# Reading a nanobody interface on a CheW-like protein

The surface this nanobody covers is a patch of strands, edged by helix and loop, on a CheW-like domain-containing protein from Terrilactibacillus. All structures and binding outcomes here are computed, with none measured.

Target sequence: MDTMQHANNDTLSDSTYIFFDVGEHRLGLWLQYVQEIIQPILCFSVPDTHDHLKGFIRLRDQVIPLIDLPKLIQVESNPHDPEDQKYIICKIDRQTIAFDIHQIHDFVELKMDHIEKSSSNPICPSSIASTEYRMDDQSIPLLNPDQILRLVKELNRQVRQRYVMGEKGVKPRT

Starting nanobody: QVQLVESGGGLVQAEGSLRLSCLVSGDVFQLLLMGWYRQAPGKQREFVARITWDDSTKYADSVRGRFTISKDNSKKTLYLQMGSLQPEDTAVYYCRLVQLGDYWGQGTQVTVSS

The two are predicted to dock like this:
């Protein structure tokens, strides 16, 4: 008799991911990054930021960048059902960012030997999802929030360079 | 930082009931994914029940129909209502949170006498 029955915690372990949808595409995110899931709240758009940054949200005492995942993976920005729309709040070291997503799907414990490097995902470039989870007849990109944050910061730096040309360097505010 | 503290264990007669609580302290604003596990002497720790942020639940077959998991976000507290207790339910019960980490409580003893 296999003792895995009593250890069947396939939805509650350190390999647990949240699966969610953006348009017709399913994506995964390691639950160790996830602080909370909230209903959409007012987003402030700010000039001089890259288009993949939808803007900023104020959550309690924090101002948090909101990443436009639909735009980042080039799908429709509006959810099929607006009531299903959520923001996923992630924490990376000392930084907090939010993802705009269309629908939460499930919490899933992944089999680690089914996580593979991805270099040819047609909708998620490897710069935001360097791994994927292999399932029966589909592969689910696994987002790397650290890679996404680095990408957004670099793109914003390039936009800011256009604004501050001819001046001494101006440090951004946090 | 995040700490989980179980309470409500004790000695109870067979067919009795107990309610376990798990208080979460620290910078936690939402109970995202929590569960109960138990470990009897000489046995491996086993899954009992889990609950998600939207109150979706899952139970081990051995406790379905007798145990109920619930939570209260405002109190940062996870509950396990245990009914129709049997001697084989005797174990240390552990609370677990998987959210920005993997956190376990110290456990609370439940002893069911015949």
């Amino acid at each position: 008799m296999d003792t895995m029955q009593h250890a069947n915690n396939d939805t509650l372990s350190d390999s647990t991911y949240i699966f969610f949808d953006v348009g017709e595409h399913r994506l995964g995110l390691w639950l160790q990054y996830v602080q909370e899931i909230i209903q959409p709240i007012l987003c402030f758009s700010v000039p001089d930021t890259h288009d993949h940054l939808k803007g900023f949200i104020r959550l309690r005492d924090q101002v948090i960048p909101l990443i436009d995942l639909p735009k980042l993976i080039q799908v429709e920005s509006n959810p099929h059902d607006p009531e299903d729309q959520k923001y996923i709040i992630c924490k990376i070291d000392r930084q907090t960012i939010a993802f705009d997503i269309h629908q939460i799907h499930d919490f899933v414990e992944l089999k680690m030997d089914h996580i593979e490097k991805s270099s040819s995902n047609p909708i998620c470039p490897s710069s935001i999802a360097s791994t994927e989870y292999r399932m029966d007849d589909q592969s689910i990109p696994l987002l790397n929030p650290d890679q996404i944050l680095r990408l957004v910061k670099e793109l914003n730096r390039q936009v800011r360079q256009r604004y501050v040309m001819g001046e001494k360097g101006v440090k951004p505010r946090t | 930082q995040v700490q989980l503290v179980e309470s409500g264990g004790g000695l109870v007669q067979a067919e009795g009931s107990l309610r376990l609580s798990c208080l979460v302290s620290g910078d936690v604003f939402q109970l995202l994914l929590m569960g109960w596990y138990r470990q009897a002497p000489g046995k491996q720790r086993e899954f009992v029940a889990r609950i998600t942020w939207d109150d979706s639940t899952k139970y081990a077959d051995s406790v379905r129909g007798r145990f109920t998991i619930s939570k209260d976000n405002s109190k940062k507290t996870l509950y396990l209502q245990m009914g129709s207790l049997q001697p084989e339910d005797t174990a240390v019960y552990y609370c677990r949170l998987v959210q920005l980490g993997d956190y376990w409580g110290q456990g609370t003893q439940v002893t069911v006498s015949s």

Numbering is sequential along each chain rather than by an antibody scheme. Residues belong to the binder unless marked as the target's. Each candidate is compared with the baseline, the best design so far.

## Q30Y + R50K

Problem: What happens with tyrosine in CDR1 and lysine in CDR2?

Solution: The pair is predicted to be very harmful and is dropped. No reliable pose emerges. Gln30 normally rests against target Glu36 and hydrogen-bonds to the backbone of target Ile37, which a bulky ring may prevent. Arg50 has no steady contact to lose.

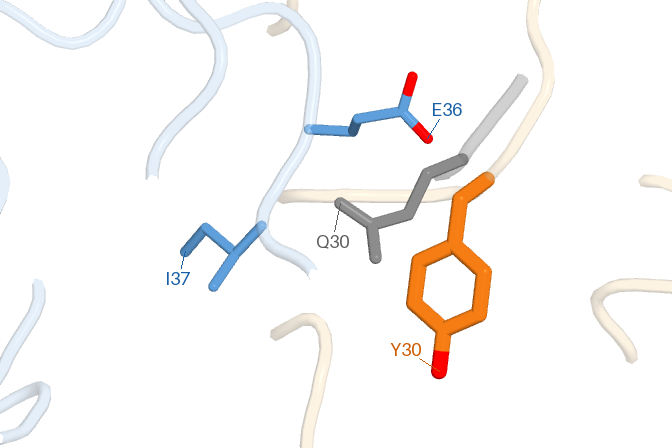
Q30Y beside target Glu36 and Ile37, with the old side chain gray, the new one orange and target residues blue. Throughout, dashed lines are the polar contacts of just the one model drawn; the description keeps to bonds found in a majority of the models.

## F29S + L33W

Problem: How does CDR1 fare with one side chain smaller and another larger?

Solution: This is expected to hurt badly, so the baseline stands. The model cannot place the binder confidently. Serine gives up the Phe29 ring that lies against target Arg60, while tryptophan may crowd target Leu31 and Phe107, where Leu33 fits.

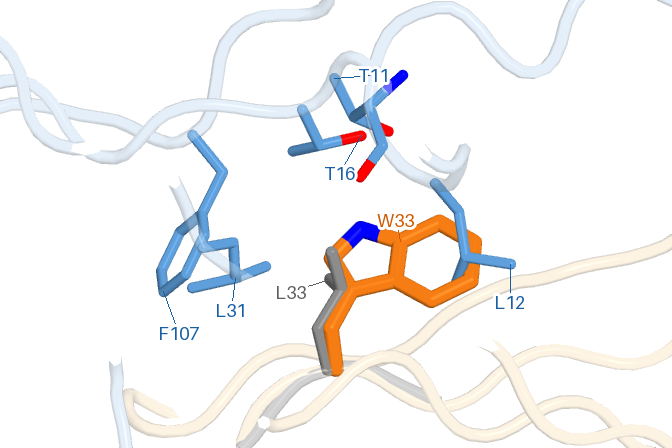
L33W overlaid on the baseline pose, near target Thr16, Leu31 and Phe107.

## F29V + R50V

Problem: What do valines in CDR1 and CDR2 do?

Solution: They are predicted to be highly damaging and are discarded. The pose is again uncertain. Valine may cover target Arg60 less well than Phe29, though the Arg50 substitution could also contribute.

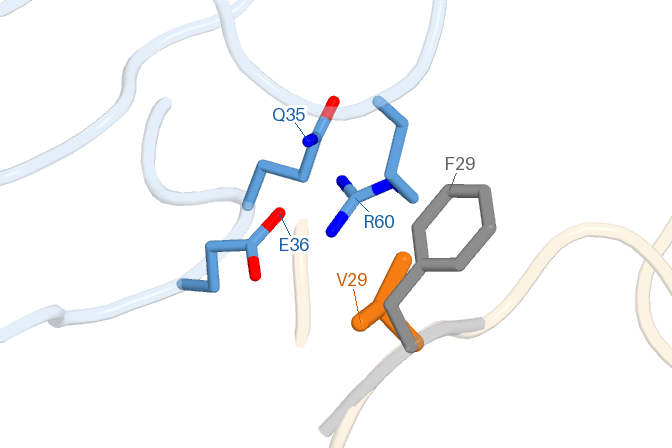
F29V overlaid on the baseline pose, near target Gln35, Glu36 and Arg60.

## G35Y + V98L

Problem: What follows from larger side chains in CDR1 and CDR3?

Solution: The pair is predicted to be helpful and becomes the baseline. The pose shifts, and Leu98 reaches target Thr16 as well as target Leu31, which Val98 already touches. That extra nonpolar reach may matter. Tyr35, like the glycine, makes no steady contact, so any effect is probably indirect.

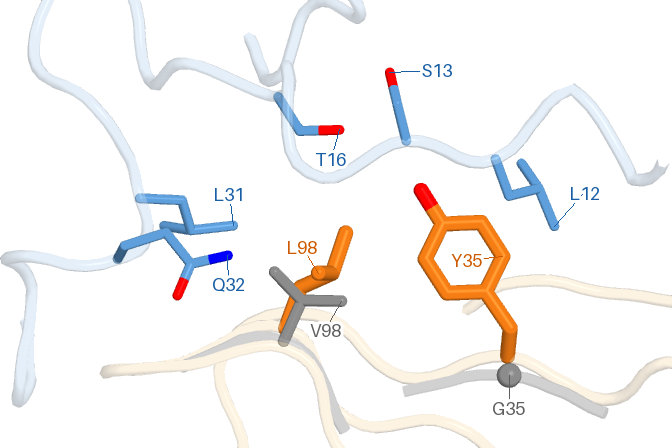
G35Y + V98L, with target Thr16, Leu31 and Gln32.

## W53Y + D102W

Problem: What if CDR2 loses a tryptophan and CDR3 gains one?

Solution: This is expected to help, and both substitutions carry forward. Tyr53 keeps the hydrophobic contacts with target Ile37, Ile104 and Phe107 but leaves target Lys86. Trp102 touches target Asp14, as the aspartate does, and the Trp104 backbone gains a hydrogen bond to target Gln5. However, Leu98 loses its packing and Leu100 a backbone bond to target Leu31, so the contacts do not clearly explain the gain.

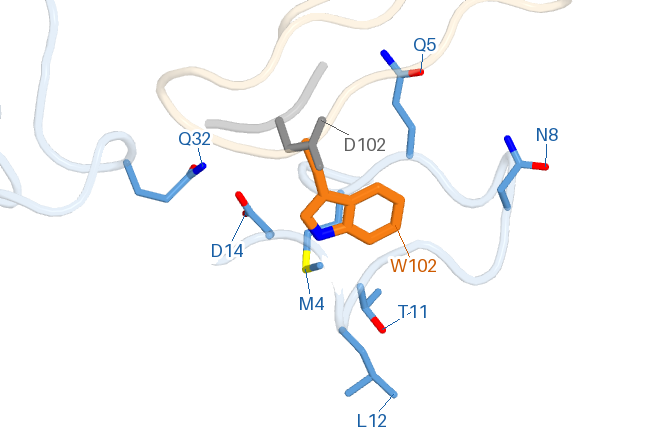
D102W near target Gln5, Asp14 and Gln32.

## F29H + W102D

Problem: How does histidine in CDR1 fare with aspartate restored in CDR3?

Solution: The combination is predicted to be advantageous and is the new baseline. His29 keeps a ring against target Arg60 while leaving target Gln35. Asp102 only grazes the target, and the Trp104 bond disappears. Leu32 trades target Glu36 for target Leu31 and Phe107, and Arg50 bonds to the backbone of target Phe107. This better hydrophobic seating may explain the gain.

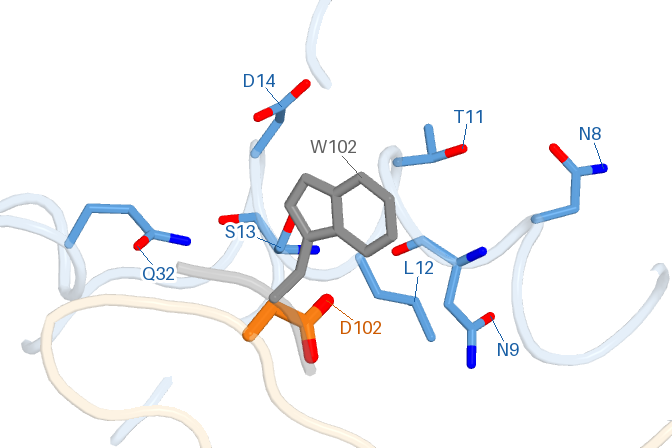
W102D near target Asn9, Ser13, Asp14 and Gln32.

## L33E + L100F

Problem: What if leucines in CDR1 and CDR3 become glutamate and phenylalanine?

Solution: Predicted to be severely harmful, the pair is set aside. In the baseline, Leu100 lies against target Tyr33, Val34, Gln35 and Lys91. The candidate docks differently, with Phe100 near target Leu27 and Ile73 and Glu33 bonded to target Ser126. A charge probably suits the original site beside target Leu31 and Phe107 poorly.

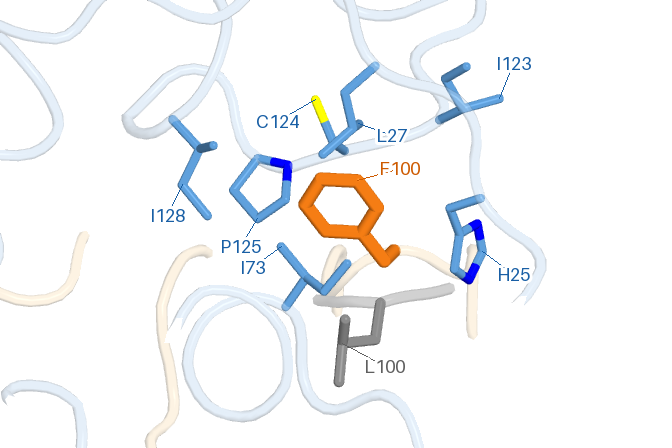
L100F near target Leu27, Ile73 and Pro125, with the baseline binder overlaid on the candidate's pose.

## Q30V + L100G

Problem: What comes of shortening side chains in CDR1 and CDR3?

Solution: It is expected to hurt greatly and is not kept. Val30 loses the hydrogen bond to target Ile37. Gly100 retains its backbone bond to target Val34 but has no side chain to pack. In the shifted pose, a new bond from His29 to target Arg60 apparently cannot compensate.

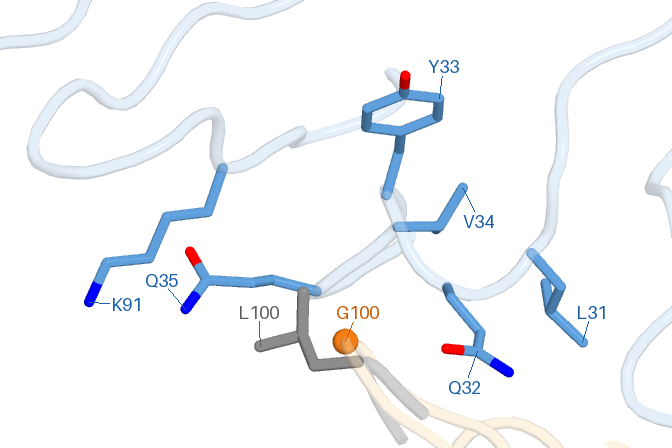
L100G near target Tyr33, Val34, Gln35 and Lys91.

## T52I + L98V

Problem: How do isoleucine in CDR2 and a return to valine in CDR3 fare?

Solution: They are predicted to be harmful, leaving the baseline unchanged. Ile52 touches target Phe107 just as threonine does. Val98 lacks the reach to target Thr16 that Leu98 has regained in the baseline, although Leu33 picks up that contact. Lys58 also loses its salt bridge to target Asp106. No single cause is isolated.

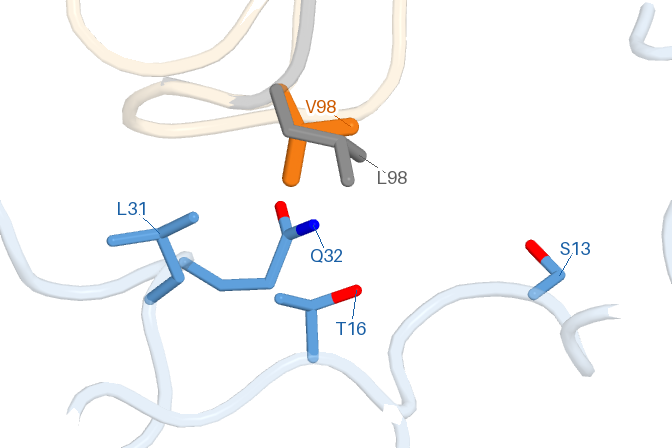
L98V near target Thr16 and Leu31.

## Y53R + L100A

Problem: What do arginine in CDR2 and alanine in CDR3 bring?

Solution: This candidate is predicted to be very damaging and is rejected. Arg53 loses target Ile104 and Phe107 and brings positive charge near target Lys86, a likely repulsion. Ala100 keeps its backbone bond but packs only against target Gln35. The pose shifts, and Arg50 and Lys58 both lose their salt bridges to target Asp106.

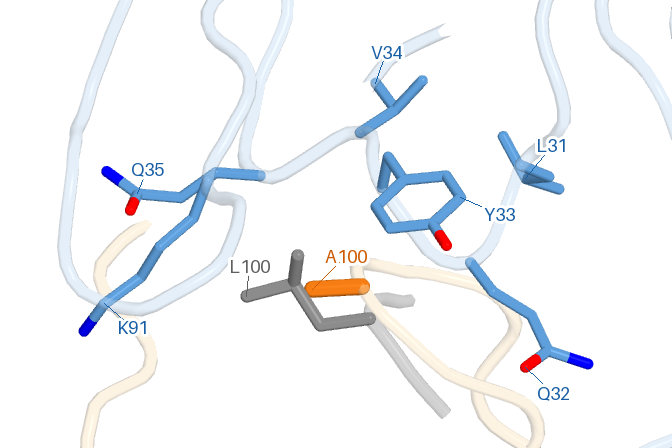
L100A near target Tyr33, Val34, Gln35 and Lys91.

## H29D + L32A

Problem: What happens with aspartate and alanine in CDR1?

Solution: Together they are expected to hurt badly, and neither is retained. Asp29 forms a salt bridge with target Arg60. But where Leu32 nestles among target Leu31, Val34, Ile37 and Phe107, alanine only brushes the last, and the pose shifts. The lost hydrophobic packing probably outweighs the charge pair.

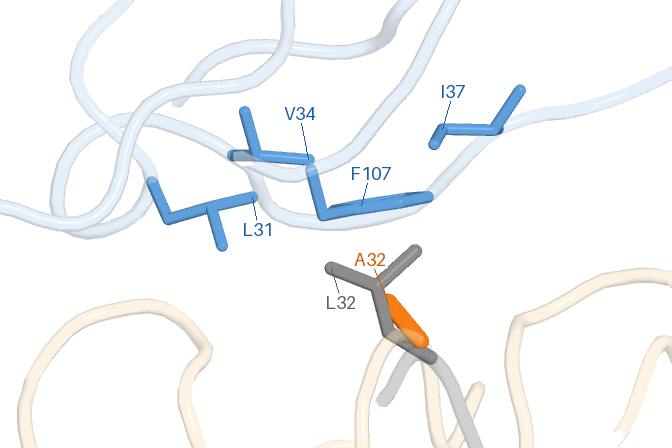
L32A near target Leu31, Val34, Ile37 and Phe107.

## L33H + Q99I

Problem: How do histidine in CDR1 and isoleucine in CDR3 fare?

Solution: The baseline stays, as these are predicted to be highly harmful. His33 still meets target Leu31 and Phe107, but with a polar ring. Ile99 touches target Gln35 yet cannot replace the glutamine's hydrogen bond to its backbone. As the pose shifts, Leu32 and Arg50 lose their holds on target Phe107.

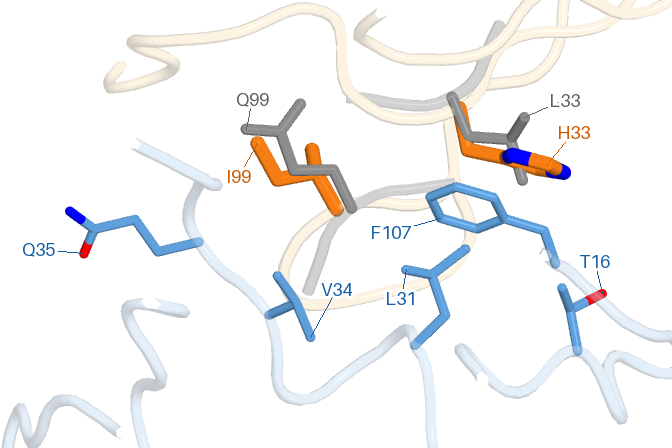
L33H + Q99I near target Leu31, Gln35 and Phe107.

## K58E + D102N

Problem: What if one charge is reversed in CDR2 and another removed in CDR3?

Solution: The pair is predicted to be harmless, with no real gain, so it is not adopted. Glu58 loses the salt bridge to target Asp106, while Asn102 hydrogen-bonds to target Ser13. Either the effects cancel or both contacts matter little.

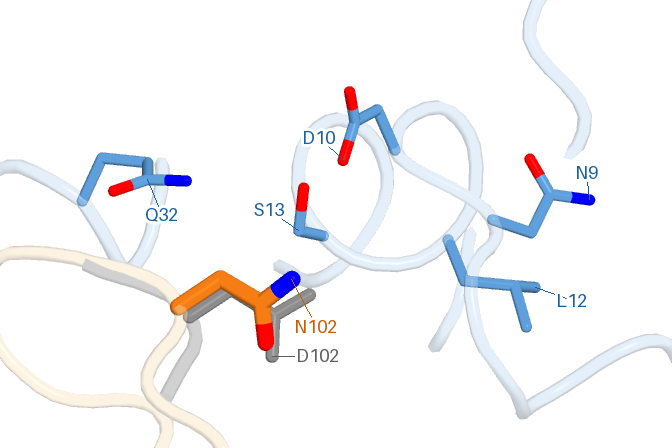
D102N near target Asn9, Ser13 and Gln32.

## Y53Q + R96Q

Problem: What do glutamines in CDR2 and CDR3 do?

Solution: They are expected to hurt severely and are dropped. No dependable pose is found. Glutamine probably cannot replace the tyrosine ring against target Ile37, Ile104 and Phe107. Arg96 has no steady target contact, though it could support the loop.

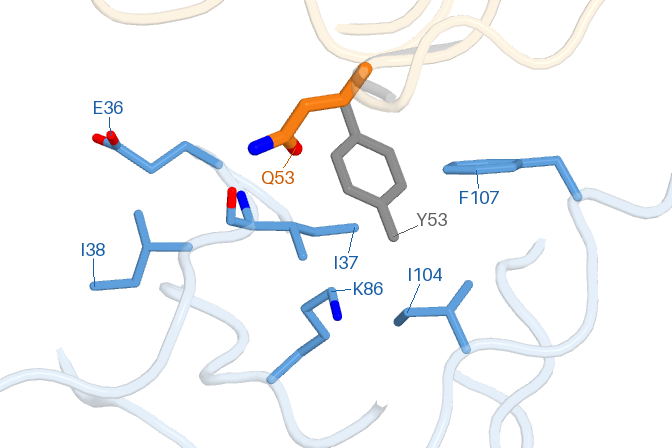
Y53Q overlaid on the baseline pose, near target Ile37, Ile104 and Phe107.

## L32E + L100I

Problem: What if glutamate enters CDR1 and isoleucine enters CDR3?

Solution: The result is predicted to be very damaging, and the baseline holds. The binder cannot be placed with confidence. Glu32 would bury a charge in the hydrophobic cluster Leu32 occupies, the likelier cause, although isoleucine's different branching may also fit poorly.

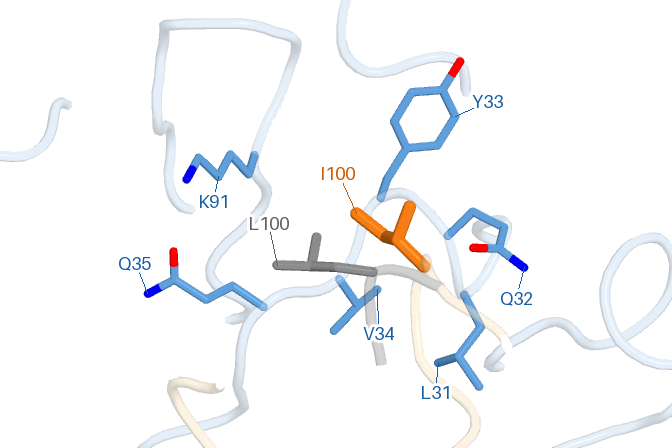
L100I overlaid on the baseline pose, near target Tyr33, Val34, Gln35 and Lys91.

## Y53L + D102R

Problem: How do leucine in CDR2 and arginine in CDR3 fare?

Solution: This pair is predicted to be strongly harmful and is discarded. Leu53 only skims target Ile37 and Phe107, suggesting that this position needs a broad ring as well as hydrophobicity. Arg102 reaches target Asp14, but the pose shifts and both salt bridges to target Asp106 disappear.

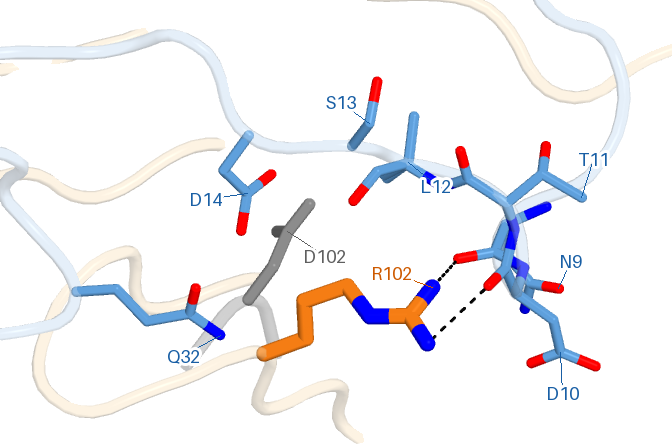
D102R near target Ser13, Asp14 and Gln32.

## R50N + L98V

Problem: What happens with asparagine in CDR2 and valine in CDR3?

Solution: The substitutions are predicted to be tolerated, roughly matching the baseline without replacing it. Asn50 loses the arginine's bonds to target Asp106 and Phe107. After a pose shift, Val98 touches both target Thr16 and Leu31, and Leu100 gains a backbone bond to target Leu31. Valine's reach therefore seems to depend on the pose.

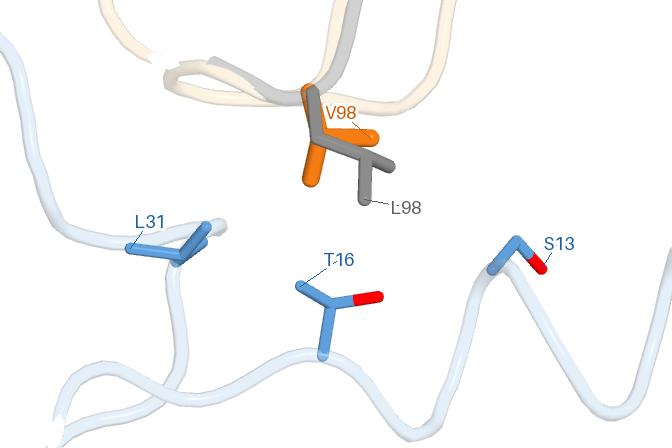
L98V near target Ser13, Thr16 and Leu31.

## The resulting design

The best design carries F29H + G35Y + W53Y + V98L. It is predicted to bind far better than the start, with a confidently modelled interface.

Final nanobody: QVQLVESGGGLVQAEGSLRLSCLVSGDVHQLLLMYWYRQAPGKQREFVARITYDDSTKYADSVRGRFTISKDNSKKTLYLQMGSLQPEDTAVYYCRLLQLGDYWGQGTQVTVSS

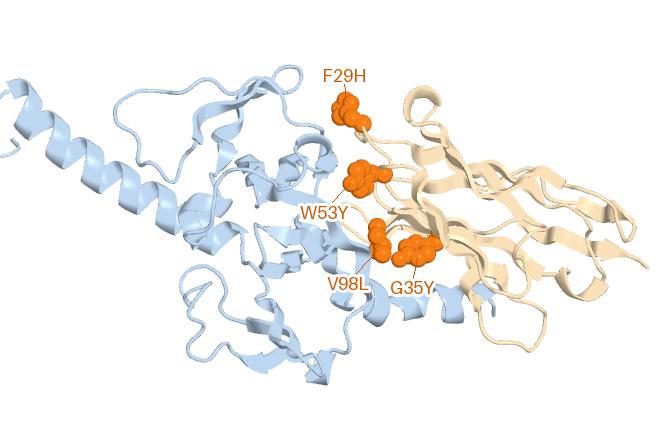
The whole final complex, with the target pale blue, the binder pale orange and side chains that differ from the start as orange spheres.

## What the target wants

Because substitutions come in pairs, these preferences are inferences. The predictions favor leucines at binder positions 32 and 33 and an aromatic ring at 53, together covering target Leu31, Val34, Ile37, Ile104 and Phe107. They also favor Leu100 along target residues 33 to 35, a nonpolar side chain at 98 reaching target Thr16, and a ring such as His29 against target Arg60. Gln30 and Gln99 supply hydrogen bonds to the target's backbone.

The salt bridges from Arg50 and Lys58 to target Asp106 each appear dispensable, and position 102 accepts aspartate or asparagine. The predictions argue against shrinking Leu32 or Leu100, putting charge at 32, 33 or 53, and replacing the two bonding glutamines with side chains unable to make the same bonds.